A cysteine sits among hydrophobic side chains at the binding site on Rpo3, a subunit of DNA-directed RNA polymerase from a Micrarchaeota archaeon. Our binder is a 65-residue miniprotein with two helices. Every structure and binding verdict here comes from computed predictions, not measurements.

Target sequence: MAVKVSSAKENENRVSFELDGVSIEFANMLRRYCISSVPVFAITAVTFYDNTSSLFDEYLAHRLALLPILTPAKAPKESEIVFTLDEHGPKVVYSGDLKSSDKEISMAKDKIPIITLTEKQSLRFEGKAVLGTAKTHAKFQSGIASYEEKDEKFDFKAESCFQMSGKELILRACDSIEDDLKELQKVIKKA

Starting binder: MAEALKALLPSAMEINYAAGMIKFFFENEDDDDNEERLEALKRRVEEENEEMREEFEALDERLRQ

Folding the sequences together gives this model.
């Protein structure tokens, strides 16, 4: 049976399409890989130099870890990106206020509020972002996906967390599937 | 164990073919004249799947001995 993709529609981080010629097992694999196996950047370590805000360092670090970061397709797996902030109130600090050490790897959304600083409060930190997948930690979540089976075809929908386009989420999920298959082949050859 | 590995081969071949075809569609959706590239992809996947079959068969032979 020939594999066919049709009726694809994309809106920024969302994609939908009809998938024909695959088993339900494969459709579910694609769904799971979109969620769990696409690498994304996430802040994993934060050094606070000054924090007189209303939130403890650990709470702020948790919020920073959840910020979506633009993830290009070909970032080296060992990449480390530093995000810095040095702000004094009164103001609302947004995700876009963070400065990235790499212009191509910046916050995916620039208007996510992080914290409000009063006129006597300041916040200065350095956060390190690395690549990971949701298999190791939820901060690396790339997106969500679902499908509905109708007449042995699948209406597939996926949505990234803005780190990449919806189409890229599908492409990179397929890349991860292929990589895992190649790893299986290596194990078989060595056995 | 050898029987479990042989049972996986058809799924592994489906996976390789389906992932390749999906990537092809999304990489070429704006190009109506991509028949040569599609046939090249299909031939490459068929070659990859045949290699995989040979690897599974070689492992099966080793485990039987």
């Amino acid at each position: 049976m020939a594999v066919k993709v049709s009726s694809a529609k994309e809106n920024e981080n969302r994609v939908s399409f009809e998938l024909d010629g695959v088993s339900i097992e494969f459709a579910n694999m694609l769904r799971r890989y979109c969620i769990s196996s696409v690498p994304v950047f996430a802040i994993t370590a934060v050094t606070f130099y000054d924090n007189t805000s209303s939130l403890f360092d650990e709470y702020l670090a948790h919020r920073l870890a959840l910020l979506p970061i633009l993830t290009p397709a070909k970032a080296p797996k060992e990449s480390e990106i530093v995000f810095t902030l040095d702000e004094h109130g009164p103001k609302v600090v947004y995700s876009g206020d963070l400065k990235s050490s790499d212009k191509e790897i910046s916050m995916a959304k620039d208007k996510i509020p992080i914290i409000t600083l009063t006129e006597k409060q300041s916040l200065r930190f350095e956060g390190k972002a690395v690549l990971g997948t949701a298999k190791t930690h939820a901060k690396f979540q790339s997106g969500i996906a679902s499908y509905e089976e109708k007449d042995e075809k699948f209406d597939f929908k996926a949505e990234s967390c803005f780190q990449m386009s919806g189409k890229e989420l599908i492409l990179r999920a397929c890349d991860s599937i292929e990589d895992d298959l190649k790893e299986l082949q290596k194990v078989i050859k060595k056995a | 164990m050898a029987e479990a590995l042989k049972a996986l081969l058809p799924s592994a071949m489906e996976i390789n073919y389906a992932a390749g075809m999906i990537k092809f569609f999304f990489e070429n959706e704006d190009d109506d004249d991509n028949e040569e590239r599609l046939e090249a992809l299909k031939r490459r996947v068929e070659e990859e799947n045949e290699e995989m079959r040979e690897e599974f068969e070689a492992l099966d032979e080793r485990l039987r001995q």

That cysteine is the target's Cys174. The binder's first helix lies across it, while the second meets the target's C-terminal end. Each trial alters the reference, meaning the best design so far. Changed residues always belong to the binder, and the partners they touch belong to the target.

## Trial 1

The binder is altered by Glu14 to Met, Phe25 to Glu, Glu29 to Asp and Met52 to Phe. The old residues touch the target's Ser23, Val5 and Ala8, Lys167, and Gln185, respectively. The predicted grip loosens, so the reference stays. The binder docks differently, with Phe52 in the hydrophobic patch around Cys174 and positions 25 and 29 disengaged. The new packing apparently cannot repay those losses.

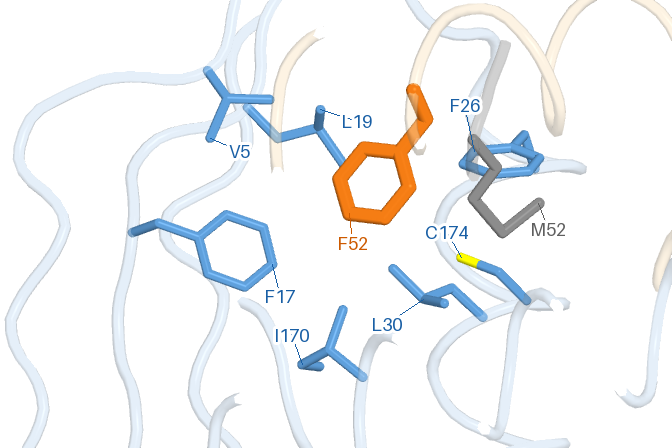
Met52 to Phe near target Phe17, Phe26 and Cys174, with the old binder overlaid on the new pose (old side chain gray, new orange, target blue). Throughout, dashed lines are the polar contacts of just the one model drawn; some don't hold up in repeat predictions, and the text doesn't count them.

## Trial 2

Asn16 to Leu changes a residue resting on Leu181; Glu55 to Ser changes one that hydrogen-bonds to Gln185 and leans on Lys189. This variant is predicted to bind worse and is dropped. Leu16 still touches Leu181 and Ser55 still bonds to Gln185, but the Lys189 contact goes. Binder Glu29 also nears the like-charged target Glu10, a possible cost.

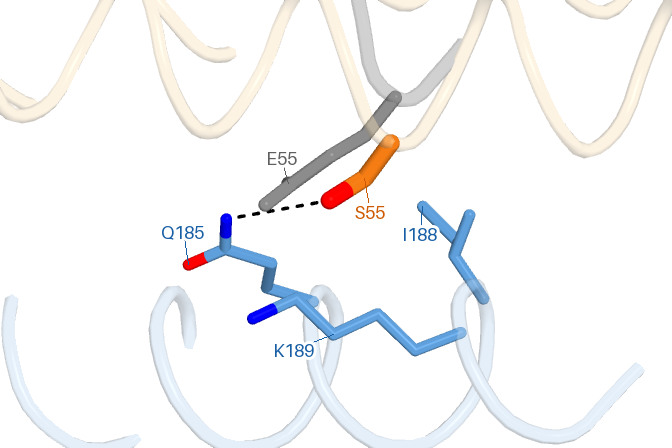
Glu55 to Ser beside target Gln185, Ile188 and Lys189.

## Trial 3

Met21 to Phe and Met52 to His replace residues touching Val3 and Gln185, respectively. Predicted binding is greatly impaired, and the reference stands. Phe21 keeps Val3, but His52 finds no lasting partner, and contacts with Ile188 and Lys189 disappear. The second helix probably seats less well.

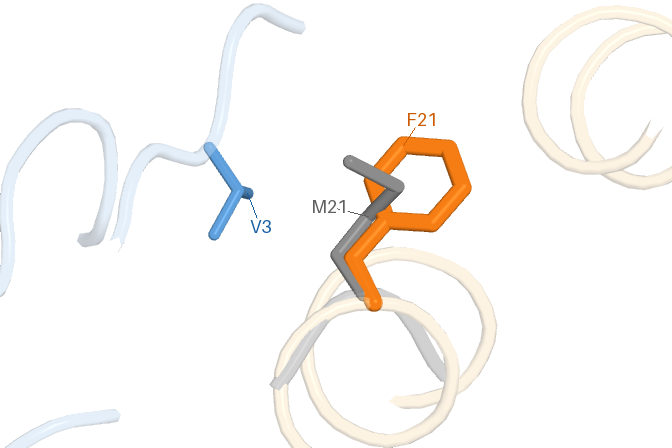
Met21 to Phe beside target Val3.

## Trial 4

Glu3 to Pro changes a residue with no stable contact. Phe26 to Met changes one nestled among Val5, Val15, Phe17, Lys167, Ile170 and Leu171. Swapped in, the pair boosts predicted binding and gives a new reference. Met26 touches only Phe17, Ile170 and Leu171, so a flexible chain may fit better than a rigid ring. Pro3 stays clear of the target, but its contribution cannot be separated.

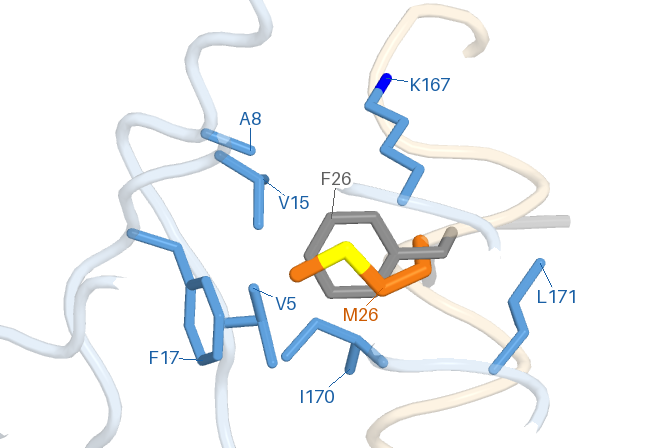
Phe26 to Met among target Phe17, Ile170, Leu171 and their neighbours.

## Trial 5

The changes are Ala12 to Lys, Ala18 to Asp, Met52 to Gln and Arg62 to Lys. Ala12 grazes Leu181, Ala18 touches the target's Phe26, Met52 rests on Leu181 and Gln185, and Arg62 bonds to the C-terminal backbone. The modelled grip weakens sharply, and we keep the reference. No reliable pose emerges; putting a charge against the target's aromatic ring is one plausible cause.

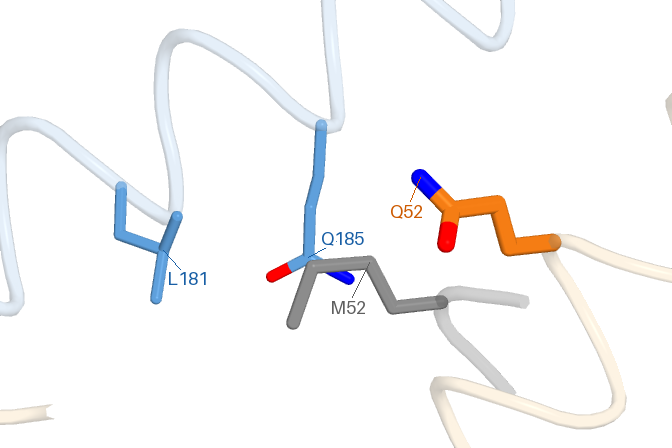
Met52 to Gln, overlaid on the earlier pose beside target Leu181 and Gln185.

## Trial 6

Met21 to Leu alters the contact with Val3. Ile22 to Thr alters a residue enclosed by the target's Val5, Leu19, Phe26 and Cys174. This variant is expected to bind far worse and is discarded. The binder shifts, and neither new residue holds a contact. Threonine is branched like isoleucine but smaller and polar, probably a poor match for this oily pocket.

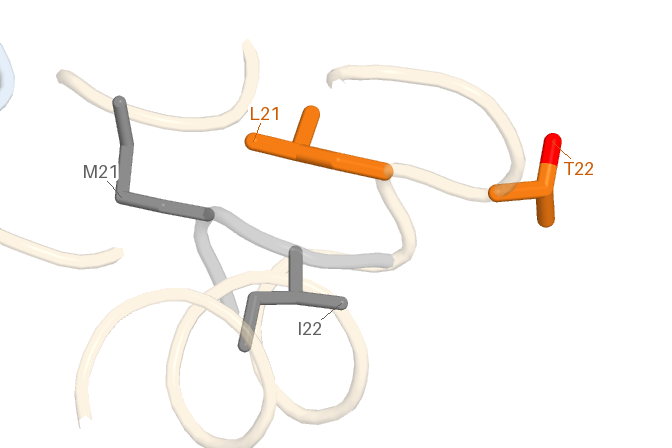
Ile22 to Thr and Met21 to Leu, with the old binder overlaid on the new pose.

## Trial 7

We take Tyr17 to Asp, Ala19 to Trp, Lys23 to Val and Glu29 to Gln. Tyr17 touches Val3, Ala19 touches Glu178, and Glu29 brushes Lys167. Lys23 lies along Leu171 and Cys174 and forms salt bridges with Asp175 and Glu178. Predicted binding is badly impaired, leaving the reference in place. In a shifted pose, Trp19 reaches Cys174, while Val23 retains only Leu171. Losing the salt bridges likely matters, and tryptophan's bulk may displace the helix.

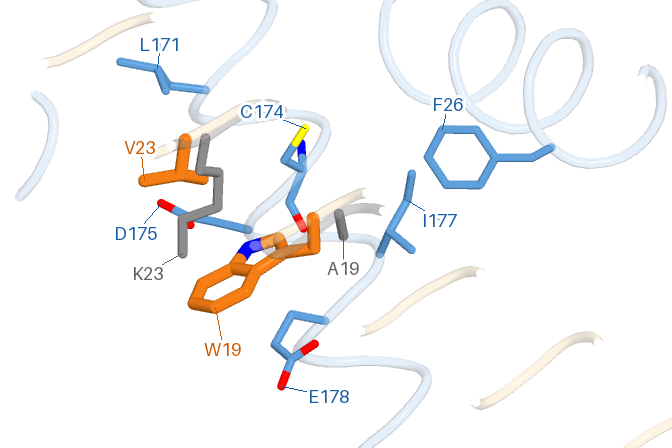
Ala19 to Trp and Lys23 to Val near target Leu171, Cys174, Asp175 and Glu178.

## Trial 8

This trial combines Met21 to Asp, Ile22 to Trp, Phe25 to Tyr and Glu55 to Trp. The old residues meet Val3, the Cys174 pocket, Val5, and Gln185 and Lys189, respectively. Together the changes severely impair predicted binding and are rejected. With no trustworthy pose, we can only suspect that tryptophan overfills the pocket or that aspartate suits Val3 poorly.

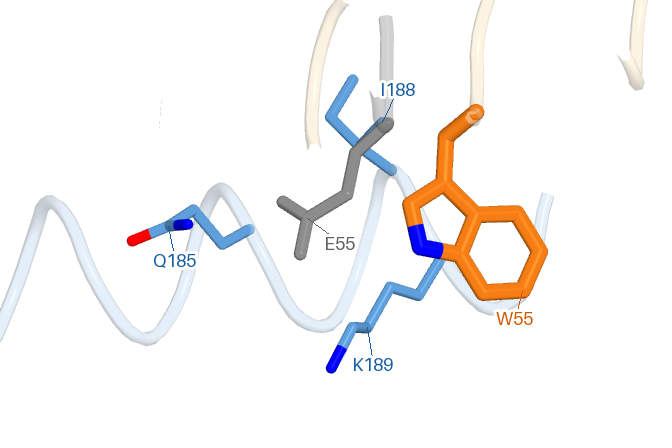
Glu55 to Trp, overlaid on the earlier pose near target Gln185, Ile188 and Lys189.

## Trial 9

The binder receives Ile22 to Arg, Lys23 to Arg, Glu27 to Asp and Arg62 to Asn. These positions engage the Cys174 pocket, the acidic pair Asp175 and Glu178, Leu171, and the C-terminal backbone, respectively. The computed grip becomes far looser, so the reference remains. The binder sits elsewhere, with none of the new residues steadily engaged. The cost of burying a charge at position 22 is a likely reason.

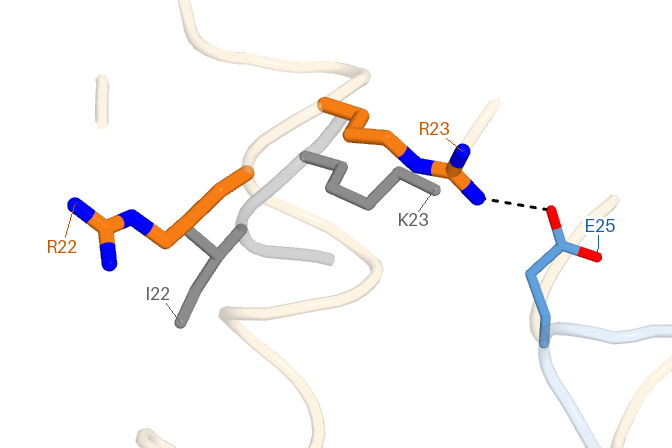
Lys23 to Arg and Ile22 to Arg, with target Glu25 and the old binder overlaid on the new pose.

## Trial 10

Here we have Ala12 to Gly, Ala18 to Arg, Glu51 to Asp and Phe56 to Tyr. Ala12 and Glu51 skim Leu181 and Lys189, Ala18 touches the target's Phe26, and Phe56 covers Ile188. The variant is predicted to bind much worse and is set aside. Arg18 adds contacts with Val3, Gly21 and Val22, but binder Glu14 loses Ser23, and Tyr56 only grazes Ile188. Arginine may crowd the interface, and glycine may weaken the helix.

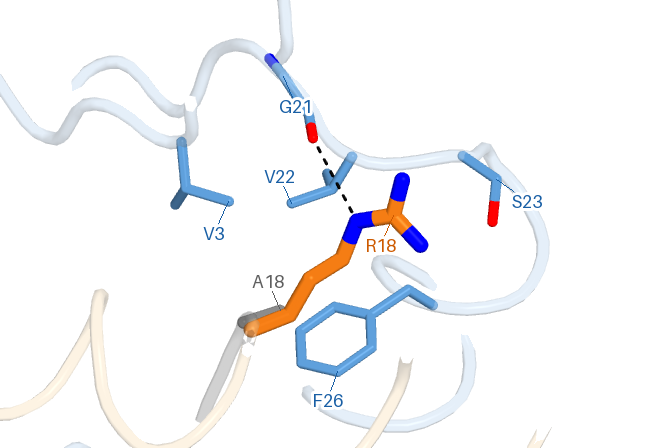
Ala18 to Arg among target Val3, Gly21, Val22, Ser23 and Phe26.

## Trial 11

We change Ala12 to Val, Ile15 to Arg, Phe25 to Leu and Leu59 to Phe. Ala12 brushes Leu181, Ile15 meets Met29, Phe25 meets Val5, and Leu59 covers Ile188 and Ala191. Predicted binding is essentially unchanged, so the reference is retained. Val12 gains Leu184, and the other replacements keep their partners, while binder residues 22, 23 and 26 lose some packing. These positions seem tolerant, though gains and losses could be cancelling.

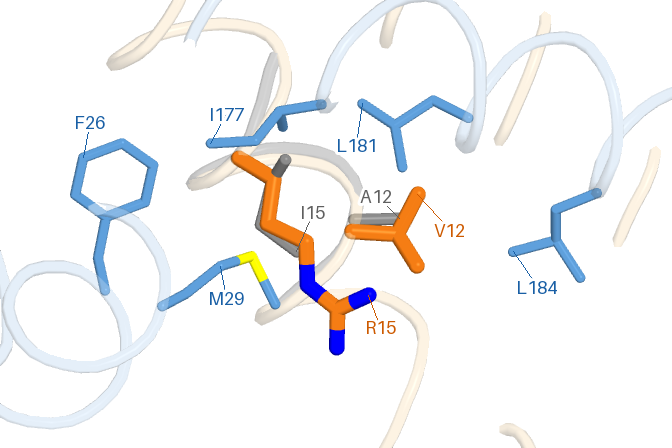
Ile15 to Arg and Ala12 to Val near target Met29, Leu181 and Leu184.

## Trial 12

Asn16 to Leu, at the Leu181 contact, joins Ile22 to Thr, in the Cys174 pocket. The pair greatly impairs modelled binding and is not kept. In a different pose, Leu16 meets Leu184 and Thr22 is disengaged. Leu16 accompanied a milder loss in trial 2, so suspicion falls mainly on threonine.

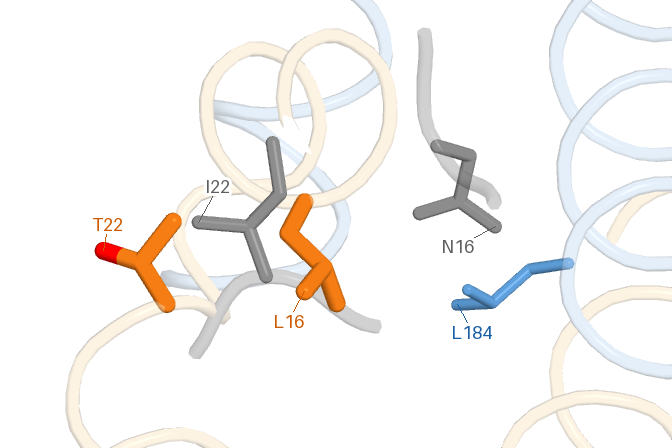
Ile22 to Thr and Asn16 to Leu, with target Leu184 and the old binder overlaid on the new pose.

## Trial 13

The binder is trimmed by Tyr17 to Ala and Lys23 to Ala, at the contacts with Val3 and the acidic pair. Its predicted grip slackens greatly, and the reference holds. No dependable pose results. Alanine cannot form lysine's salt bridges, but as in trial 7, the tyrosine goes too, so either loss could be responsible.

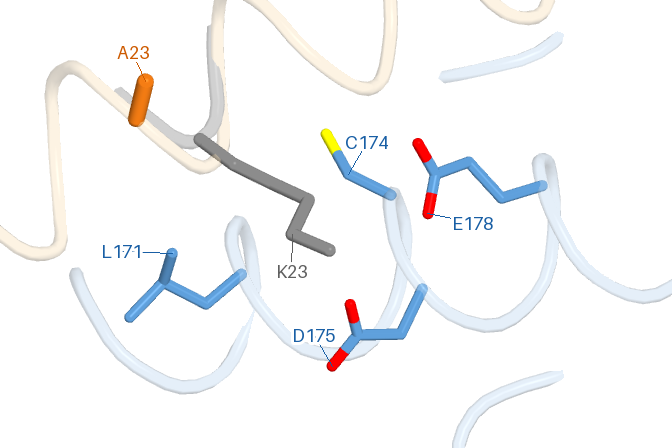
Lys23 to Ala beside target Leu171, Cys174, Asp175 and Glu178.

## Trial 14

The changes are Pro10 to Ile, Ile15 to Thr, Glu51 to Ser and Glu55 to Ser. Pro10 has no regular partner, Ile15 touches Met29, Glu51 grazes Lys189, and Glu55 bonds to Gln185 and Lys189. This variant is predicted to bind better and becomes the reference. Thr15 fits against the target's Phe26, Met29 and Leu181, and both serines hydrogen-bond to Gln185, although binder Glu14 loses Ser23. Ile10 stays off the target, but removing proline may steady the helix. Ser55 also appeared in trial 2's weaker prediction, so the credit belongs to the set.

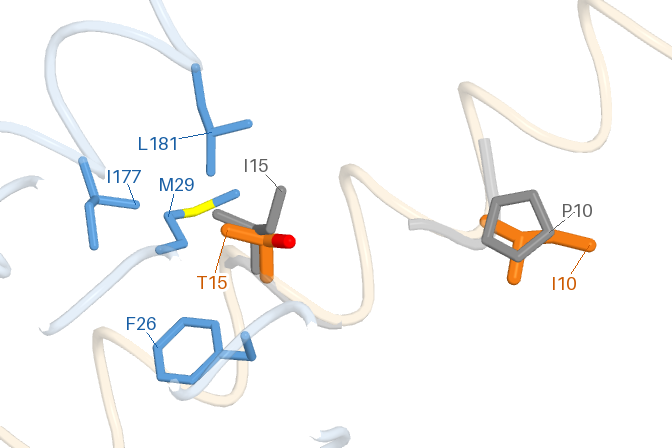
Ile15 to Thr and Pro10 to Ile, with target Phe26, Met29, Ile177 and Leu181.

## Trial 15

We try Met21 to Leu, Ile22 to Thr, Phe25 to Ala and Arg37 to Gly. Met21 touches Val3, Ile22 fills the pocket, Phe25 covers Lys4 and Val5, and Arg37 has no lasting contact. Computed binding is severely impaired, so the reference stays. No convincing pose forms, plausibly because so much hydrophobic surface is removed.

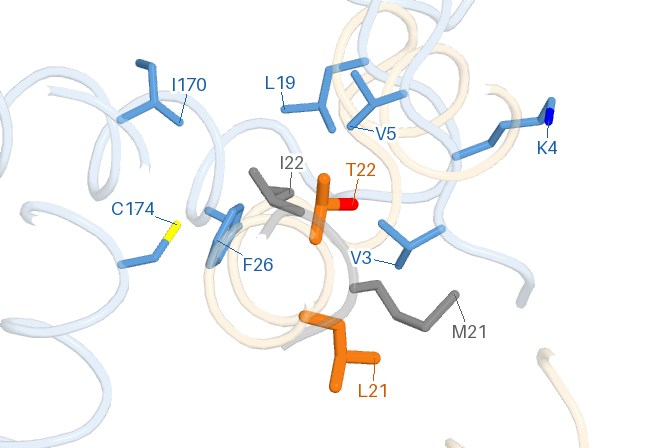
Ile22 to Thr and Met21 to Leu, overlaid on the earlier pose near target Val3, Val5, Leu19, Phe26 and Cys174.

## Trial 16

Leu8 to Val, Asn16 to Phe, Met21 to Asp and Phe56 to Glu replace residues that graze Leu184 and touch Leu181, Val3 and Ile188, respectively. Swapped in, they sharply reduce predicted binding and are discarded. The pose is unresolved, but placing acids opposite Val3 and Ile188 probably costs hydrophobic packing.

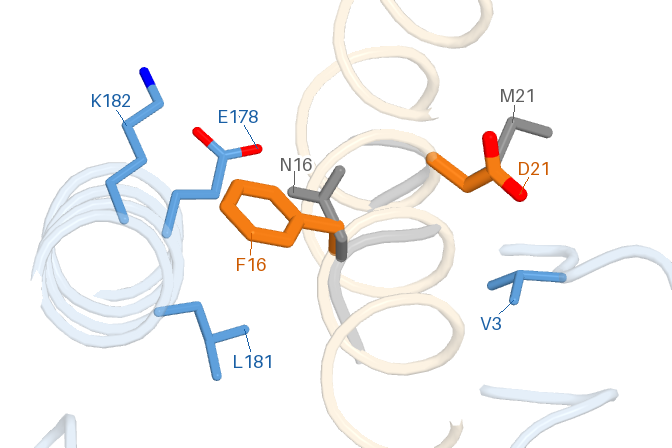
Asn16 to Phe and Met21 to Asp, with target Val3, Glu178, Leu181 and Lys182.

## The resulting design

The best design comes from trial 14. It carries Pro3, Ile10, Thr15, Met26, Ser51 and Ser55, has a confidently modelled interface, and is predicted to bind far better than the start.

Final binder: MAPALKALLISAMETNYAAGMIKFFMENEDDDDNEERLEALKRRVEEENESMRESFEALDERLRQ

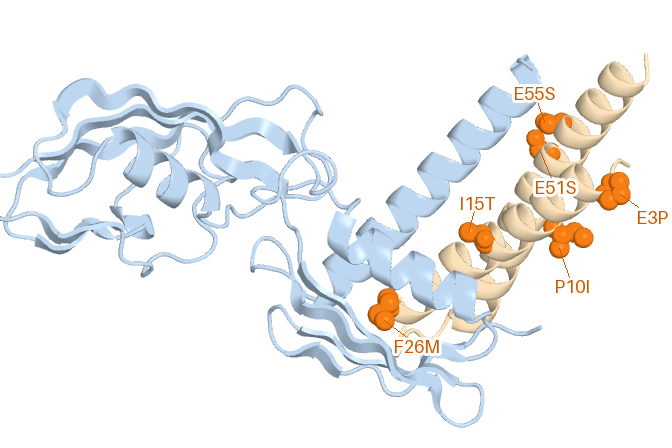
The final complex, with the target pale blue, the binder pale orange and changed side chains as orange spheres.

No change was tested alone, so each preference is an inference. The predictions favor a hydrophobic centre on the binder's first helix: Ile22 in the Cys174 pocket, flexible Met26 against Phe17, Ile170 and Leu171, small Ala18 against the target's Phe26, and Tyr17 and Met21 over Val3. Beside these, Lys23 supplies a long, positive side chain for Asp175 and Glu178.

On the second helix, they favor Met52 against Leu181 and Gln185, small hydrogen-bonding residues at 51 and 55, hydrophobic cover for Ile188 from 56 and 59, and Arg62 reaching the terminal backbone. Positions 12, 15, 25 and 59 appear to allow some variety.

The predictions argue against polar, charged or oversized residues at 22, charges at 18, acids facing hydrophobic surfaces, and giving up Tyr17 and Lys23 together.